A minibinder against a C40 family peptidase

A surface rich in serines, glycines and charged side chains is difficult to recognize. Water already satisfies its polar groups, so a binder must replace that water with well-placed hydrogen bonds while finding what nonpolar contact it can. The site considered here, on a C40 family peptidase from Flavobacteriaceae, is such a surface, built mostly from loops. Every structure and every outcome below is a computational prediction, with no measurement behind it.

The target sequence, possibly one domain of the protein: MELLAIANSYKDVPYKAGGTTRRGMDCSGLVYISFKKVGVQLPRSSSAMSVKGEKISLKKVQSGDLLFFDISRLEGGINHVGLVTSIDKGDIRFIHSTTSQGVIVSSMDETYWKEEFVIAKRIF

The starting binder, of 94 residues: DEYEEFFKRMSPKLKKILEEAFEKYKAGERSKKDMRKYFEKIAKQAEKDLGLEGLAEYLMENFDDLFQQMKESPPPTLEDMKDYFASLMLMFLQ

The predicted pose of the binder on its target:
């Protein structure tokens, strides 16, 4: 899938607030530019992205779906987004830009991401 | 790099506007009303410096989303704020 190839090509790009380029990306910036390159315009913030598309239960999540999180339960709700890249024996893996490591792949089996998870969405 | 045109064309006036906006932002003036005022001032000056007709209108039409994005990913330094606005110019051009 072209979307996933594009998103995976950004692995190891450092974190940059407001970024959408290989110079640096924030979480919604990675998702924004990846979808834009396959002809899909999303809002720029993860919060605004989270109201788009069809709600998908975690049991039905597929590669290409978006996962939305409320990190630290800060005011304003949803503040982080990742793109599902693979599901292996129920292990949902997603690519996202993190402040500490830049663009990495993480797992929903990790307690931290499982606990911060809010909603999954399918844009296509 | 992708931000080079923005940095090359930044007037001293735009640099000062960004510095003042960041100082107030760092000091806690981060309400939607405060940020709208900063965005508008920055956007208008950037439009003049870059010769990009419609840039200020584009940024202000998208202000609610951009304000939310900045809340989600606050720029920690003046350099990061400059990079943030450079990225907005790229969004407009694309």
């Amino acid at each position: 899938m072209e979307l996933l190839a594009i998103a995976n090509s950004y692995k190891d790009v450092p974190y940059k607030a407001g970024g959408t380029t290989r110079r640096g990306m924030d979480c919604s910036g990675l998702v924004y530019i990846s979808f834009k390159k396959v002809g899909v315009q999303l809002p720029r913030s993860s919060s605004a992205m989270s109201v788009k598309g069809e709600k998908i239960s975690l049991k039905k999540v597929q590669s290409g779906d978006l996962l939305f999180f409320d990190i630290s339960r800060l005011e304003g709700g949803i503040n982080h987004v990742g793109l599902v890249t693979s599901i292996d024996k129920g292990d949902i893996r997603f690519i996202h830009s993190t402040t500490s490591q830049g663009v990495i792949v993480s797992s929903m089996d990790e307690t931290y991401w499982k606990e911060e998870f809010v909603i999954a969405k399918r844009i296509f | 790099d992708e931000y080079e045109e923005f940095f090359k064309r930044m007037s001293p006036k735009l640099k000062k506007i960004l510095e003042e906006a960041f100082e107030k932002y760092k000091a806690g003036e981060r309400s939607k009303k405060d940020m709208r005022k900063y965005f508008e001032k920055i956007a208008k000056q950037a439009e003049k410096d870059l010769g990009l007709e419609g840039l200020a209108e584009y940024l202000m039409e998208n202000f609610d989303d951009l304000f939310q994005q900045m809340k989600e990913s606050p720029p920690p330094t003046l350099e990061d704020m400059k990079d943030y606005f450079a990225s907005l110019m790229l969004m407009f051009l694309q």

At the outset, the binder's fourth helix lies along target residues P43 to S47, its fifth helix meets target K16, G18, Y32 and R44, and its N-terminus reaches target T21 and R23. Each candidate makes one or more swaps in the binder and is compared with the running best, initially the starting design.

The first candidate, Q69N+P74D, is predicted to be strongly deleterious. Binder Q69, in the fourth helix, hydrogen-bonds to target D26 and rests against R44 and S45, while loop residue P74 only grazes target A17. No reliable pose emerges for the variant. A shorter amide, the loss of proline's rigidity or a new negative charge could each be responsible.

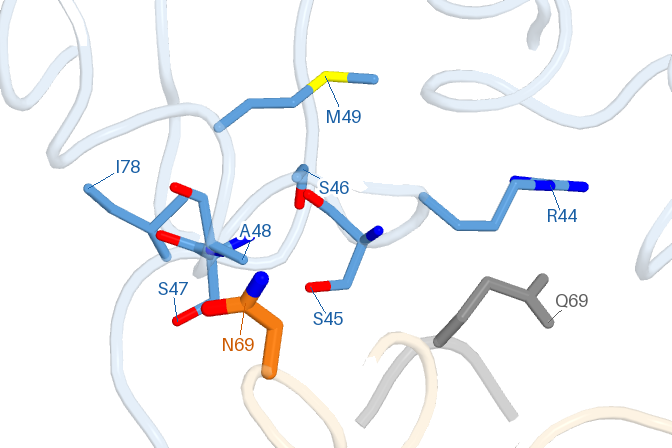
Q69N overlaid on the earlier pose near target R44, S45 and S46, with the old side chain gray, the new one orange and target residues blue. In every panel, a dashed line is a polar contact in that particular model; some don't hold up in repeat predictions, and the text doesn't count them.

E72D+P75L is predicted to impair binding severely. Binder E72, in the fourth helix, hydrogen-bonds to the backbone of target S46 and S47 and to the S46 side chain. Aspartate keeps the side-chain bond and a contact with target N79 but loses the backbone bonds, presumably for lack of reach. L75 settles against target A17, and its share in the outcome cannot be separated.

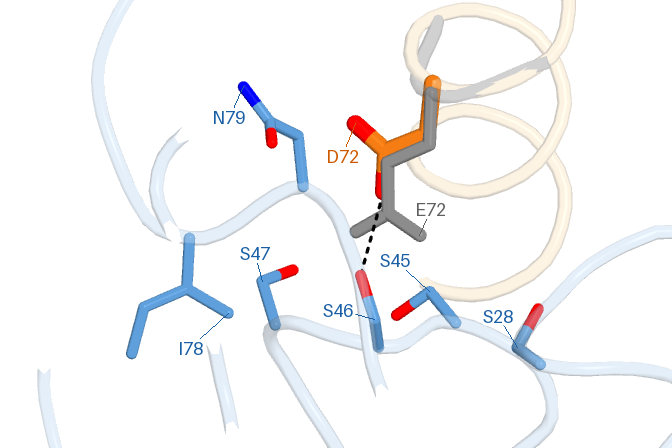
E72D beside target S45, S46, S47 and N79.

Q69N+L78E is predicted to improve binding and becomes the running best. Binder N69 keeps the glutamine's contacts and adds a hydrogen bond to target S28, although binder S73 lets go of target Y15, A17 and D26. Position 78, in the fifth helix, makes no lasting target contact either way. The shorter amide seems to suit this polar recess, which casts suspicion on P74D in the first candidate, but neither swap here earns sole credit.

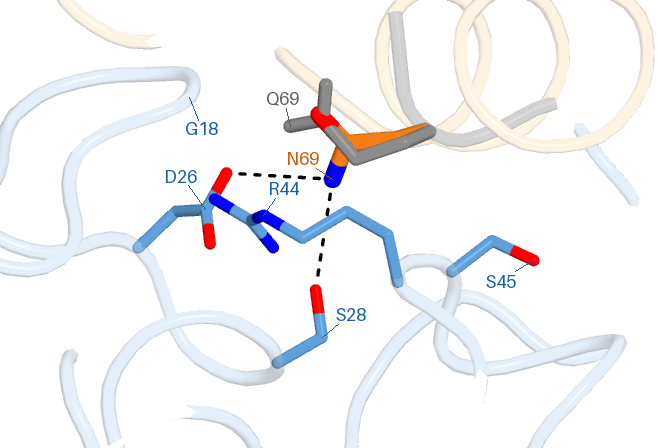
Q69N among target D26, S28, R44 and S45.

For Y3E+E72F, the predicted effect is strongly deleterious, and the binder finds no dependable placement. Binder Y3, in the first helix, had lain against target K16 and R23, and glutamate gives up that broad ring. Phenylalanine at 72, meanwhile, cannot accept the hydrogen bonds offered by the target's serines. Either loss might suffice.

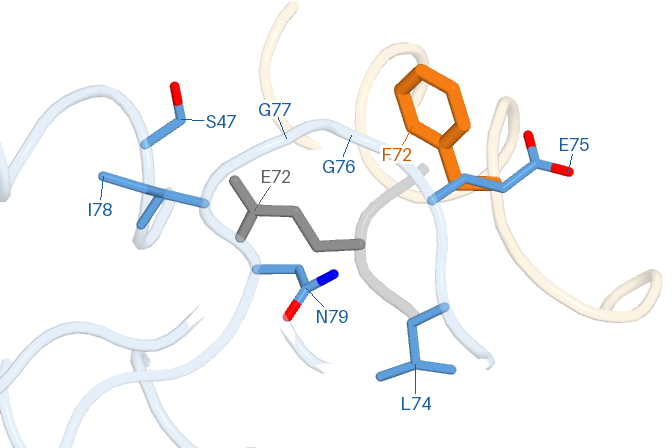
E72F overlaid on the earlier pose near target S47, L74, E75 and N79.

D65E+Q68N+M91Y is predicted to impair binding greatly. In the fourth helix, binder D65 hydrogen-bonds to the backbone of target R44 and S45 and to the S45 side chain, while Q68 reaches the backbone of target G76. M91, in the fifth helix, lies against target Y32 and R44. The swaps keep the first two residues' functional groups but alter their reach, and they enlarge the third. With no credible pose, the blame cannot be divided.

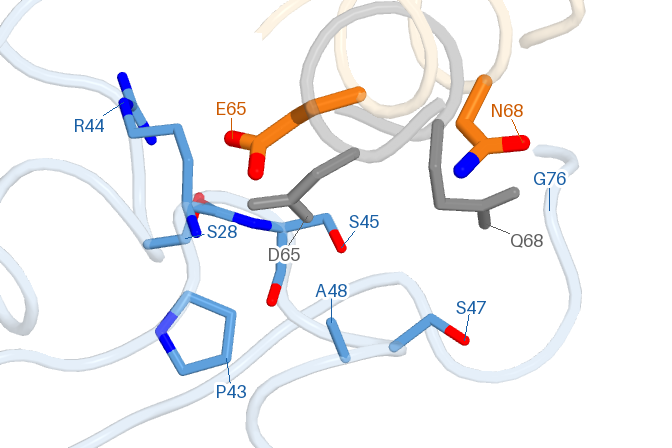
D65E and Q68N overlaid on the earlier pose near target R44, S45, S47 and G76.

The pair E72L+L90V is predicted to be highly deleterious, leaving the pose unresolved. Binder L90, in the fifth helix, has no stable contact with the target, so the likelier cause is leucine at 72, which would leave the polar groups of target S46 and S47 without their partner.

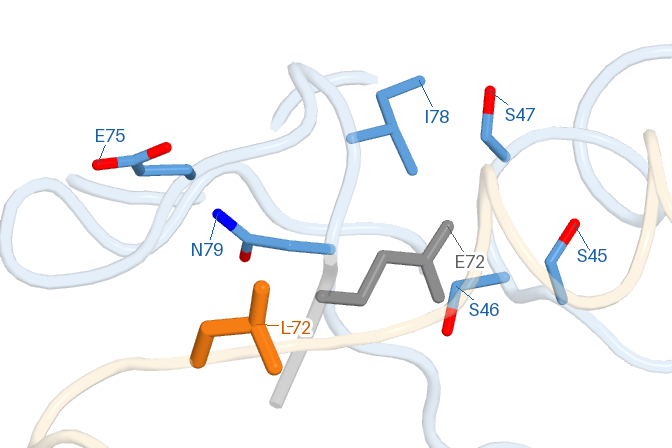
E72L overlaid on the earlier pose near target S45, S46, S47 and N79.

With D65E+D83N, binding is predicted to be badly impaired, and no convincing complex forms. Binder D83, in the fifth helix, had a salt bridge to target K16 that neutral asparagine cannot retain. Glutamate at 65 preserves the charge but may overshoot the backbone of target R44 and S45.

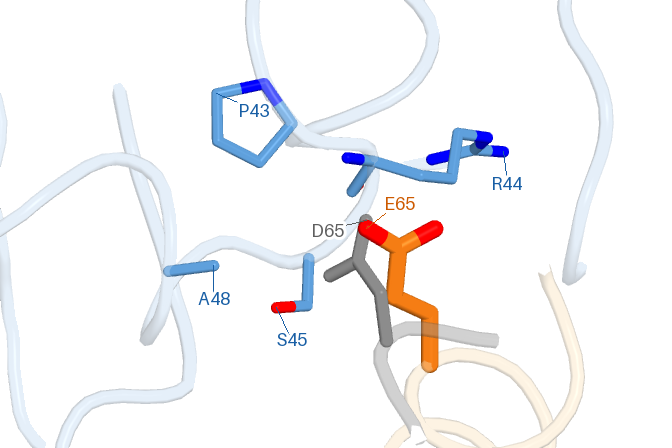
D65E overlaid on the earlier pose near target P43, R44 and S45.

A56K+M91D is predicted to be strongly deleterious. Binder A56, in the fourth helix, makes no sustained target contact, whereas M91 lays a flexible nonpolar chain against target Y32 and R44. Aspartate is short and costly to strip of water, so it plausibly fits poorly even beside an arginine. The variant's pose is too uncertain to confirm this.

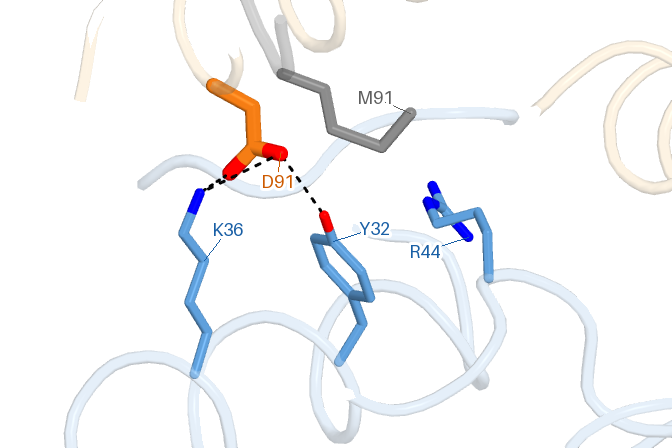
M91D with target Y32, K36 and R44.

The single swap E2L is predicted to impair binding sharply. Binder E2, in the first helix, hydrogen-bonds to target T21, while leucine finds no lasting partner. The pose shifts, and binder D1, Y3 and Q68 lose their packing against target R23, K16 and S47, respectively. The cost may lie in this wider rearrangement more than in the lost bond.

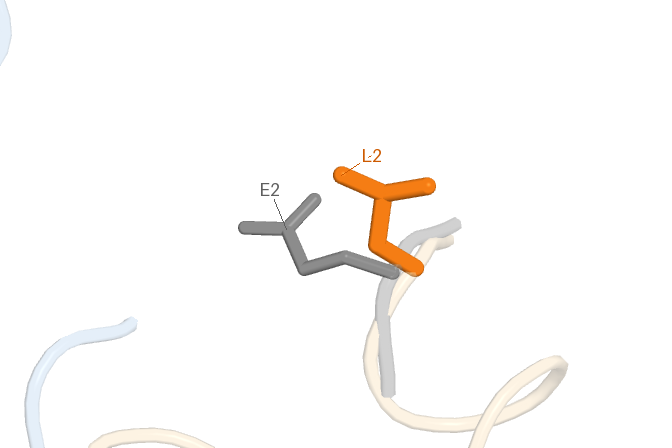
E2L with the old binder overlaid on the new pose, and no target residue near enough to draw.

E72R is predicted to be highly deleterious on its own. The binder's carboxylate had accepted hydrogen bonds from target S46 and S47, whereas arginine is a longer, positively charged donor. That mismatch probably explains why no pose is trustworthy.

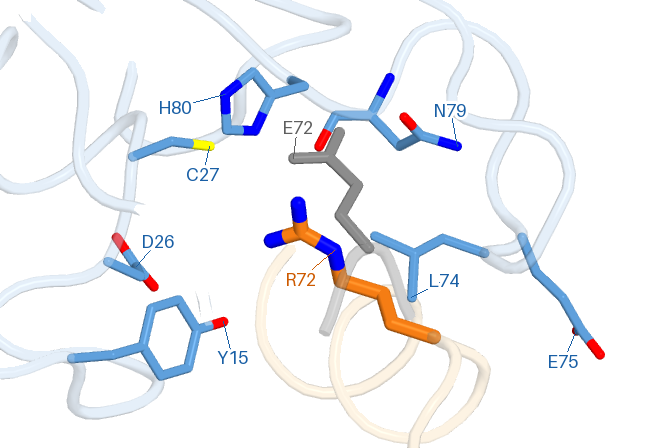
E72R overlaid on the earlier pose near target Y15, D26, N79 and H80.

Combining E2S+D65E+E72L is predicted to impair binding severely. The swaps alter the binder's partner for target T21 and both carboxylates that grip the backbone from target R44 to S47. No settled pose results, and the individual effects remain entangled.

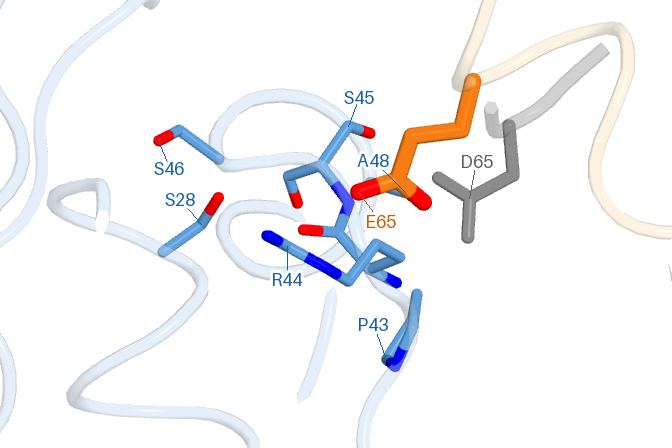
D65E overlaid on the earlier pose near target P43, R44, S45 and S46.

D1M+Y3S+L66V is predicted to be strongly deleterious. Binder D1 had formed a salt bridge with target R23, Y3 had covered K16 and R23, and L66, in the fourth helix, had leaned on R44. None of the replacements holds a contact. Together they suggest that the target's basic residues offer both a charge to pair with and a long stem to pack against.

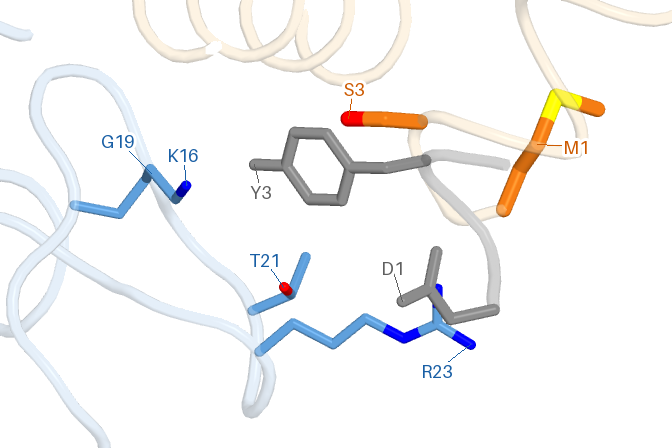
Y3S and D1M near target K16, T21 and R23.

Y84A is predicted to impair binding greatly. The tyrosine, in the binder's fifth helix, lies on target A17 and G18, whose minimal side chains let a ring approach closely. Alanine hardly reaches them, and the pose moves. New bonds from binder D83 to target R23 and from binder S87 to target T20 do not compensate.

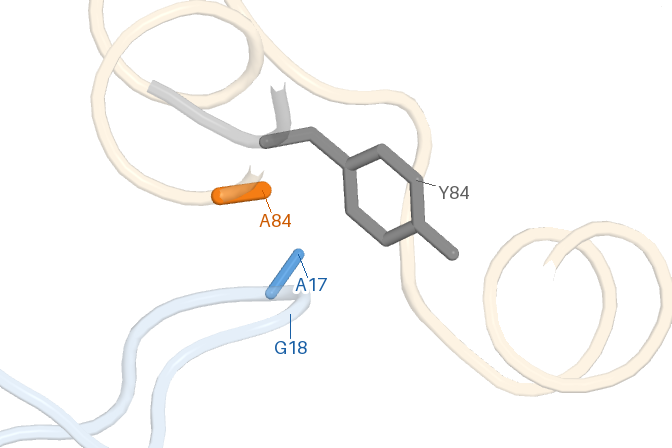
Y84A beside target A17 and G18.

Y84T is also predicted to be strongly deleterious. Threonine hydrogen-bonds to the backbone of target G18 but gives up the ring's packing, and the binder's N-terminus loses contacts with target K16, T21 and R23. Taken with the alanine result, this suggests that position 84 needs breadth, which a hydrogen bond does not replace.

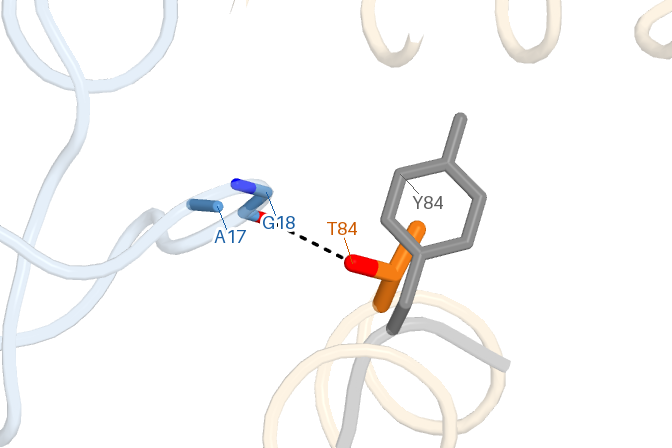
Y84T near target A17 and G18, with the old binder overlaid on the new pose.

K33E is predicted to be beneficial and is carried forward. Neither residue at this position, in the binder's third helix, holds on to the target. Elsewhere, binder S73 regains target Y15, A17 and D26, while binder E2 and Q68 lose their hydrogen bonds to target T21 and G76. A more negative binder may suit this basic site, but direct contacts do not explain the gain.

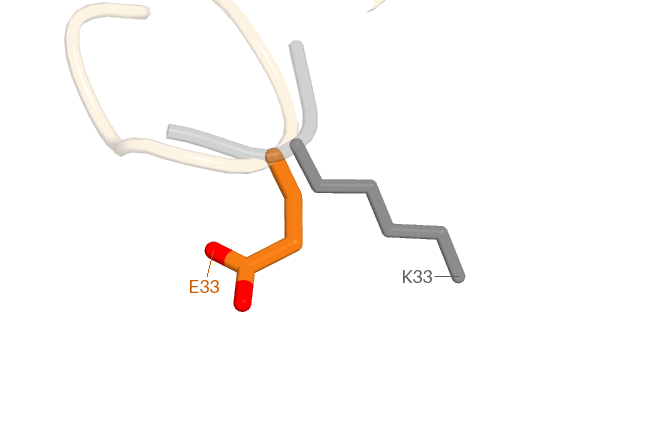
K33E, with no target residue near enough to draw.

D34L+M81F+L90I is predicted to improve binding and gives a new running best. Binder positions 34 and 81, in the third and fifth helices, stay clear of the target, and position 90 merely brushes target T21 before and after. Binder Q94 gains a hydrogen bond to target T20, and Y3 and S87 pack against target K16 and G18, although the salt bridges from D80 to target K16 and D83 to target R23 disappear. Better packing within the binder is a possible cause, with no single swap identifiable.

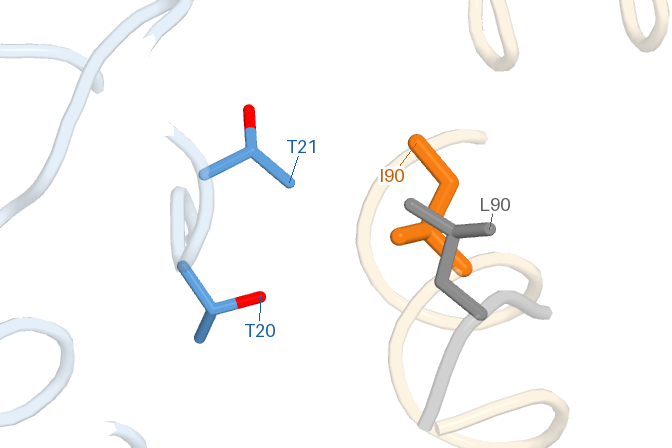
L90I near target T20 and T21.

E72N is predicted to impair binding severely. The binder's asparagine leaves target S45, S46, S47 and N79, instead touching L74 and bonding to the backbone of E75. Polarity alone appears insufficient here: the serines seem to require glutamate's length and carboxylate together.

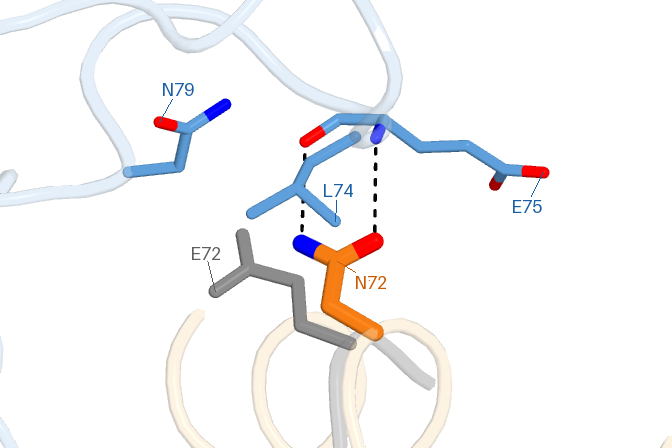
E72N near target L74, E75 and N79, with the old binder overlaid on the new pose.

The best design overall carries K33E+D34L+Q69N+L78E+M81F+L90I. It is predicted to bind far better than the start, and its interface is modelled with confidence.

Its sequence: DEYEEFFKRMSPKLKKILEEAFEKYKAGERSKELMRKYFEKIAKQAEKDLGLEGLAEYLMENFDDLFQNMKESPPPTEEDFKDYFASLMIMFLQ

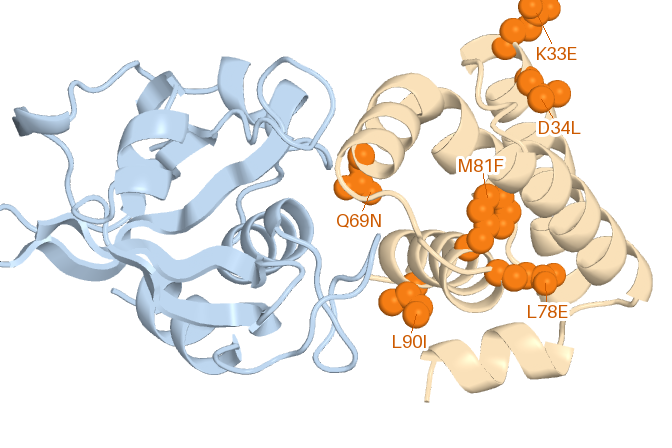
The final complex, with the target pale blue, the binder pale orange and the side chains changed from the start as orange spheres.

The predictions favor a binder whose polar groups closely match the target's R44 to S47 stretch. Glutamate at binder position 72 is best supported, since every candidate with a shorter, nonpolar or positive replacement fares much worse. Aspartate is favored at 65, though glutamate appears there only alongside other swaps. Asparagine at 69 bonds to target D26 and S28, and serine at 73 to Y15 and D26.

Around this center, the predictions favor a broad ring at binder position 84 over target A17 and G18, where small side chains should be avoided. Evidence from combined swaps also supports Y3, L66 and M91 for packing against the target's basic residues, and D1 and D83 for pairing with target R23 and K16. Leucine is disfavored at position 2. Further predicted gains come from leaving these contact residues intact and varying positions with little or no direct contact with the target.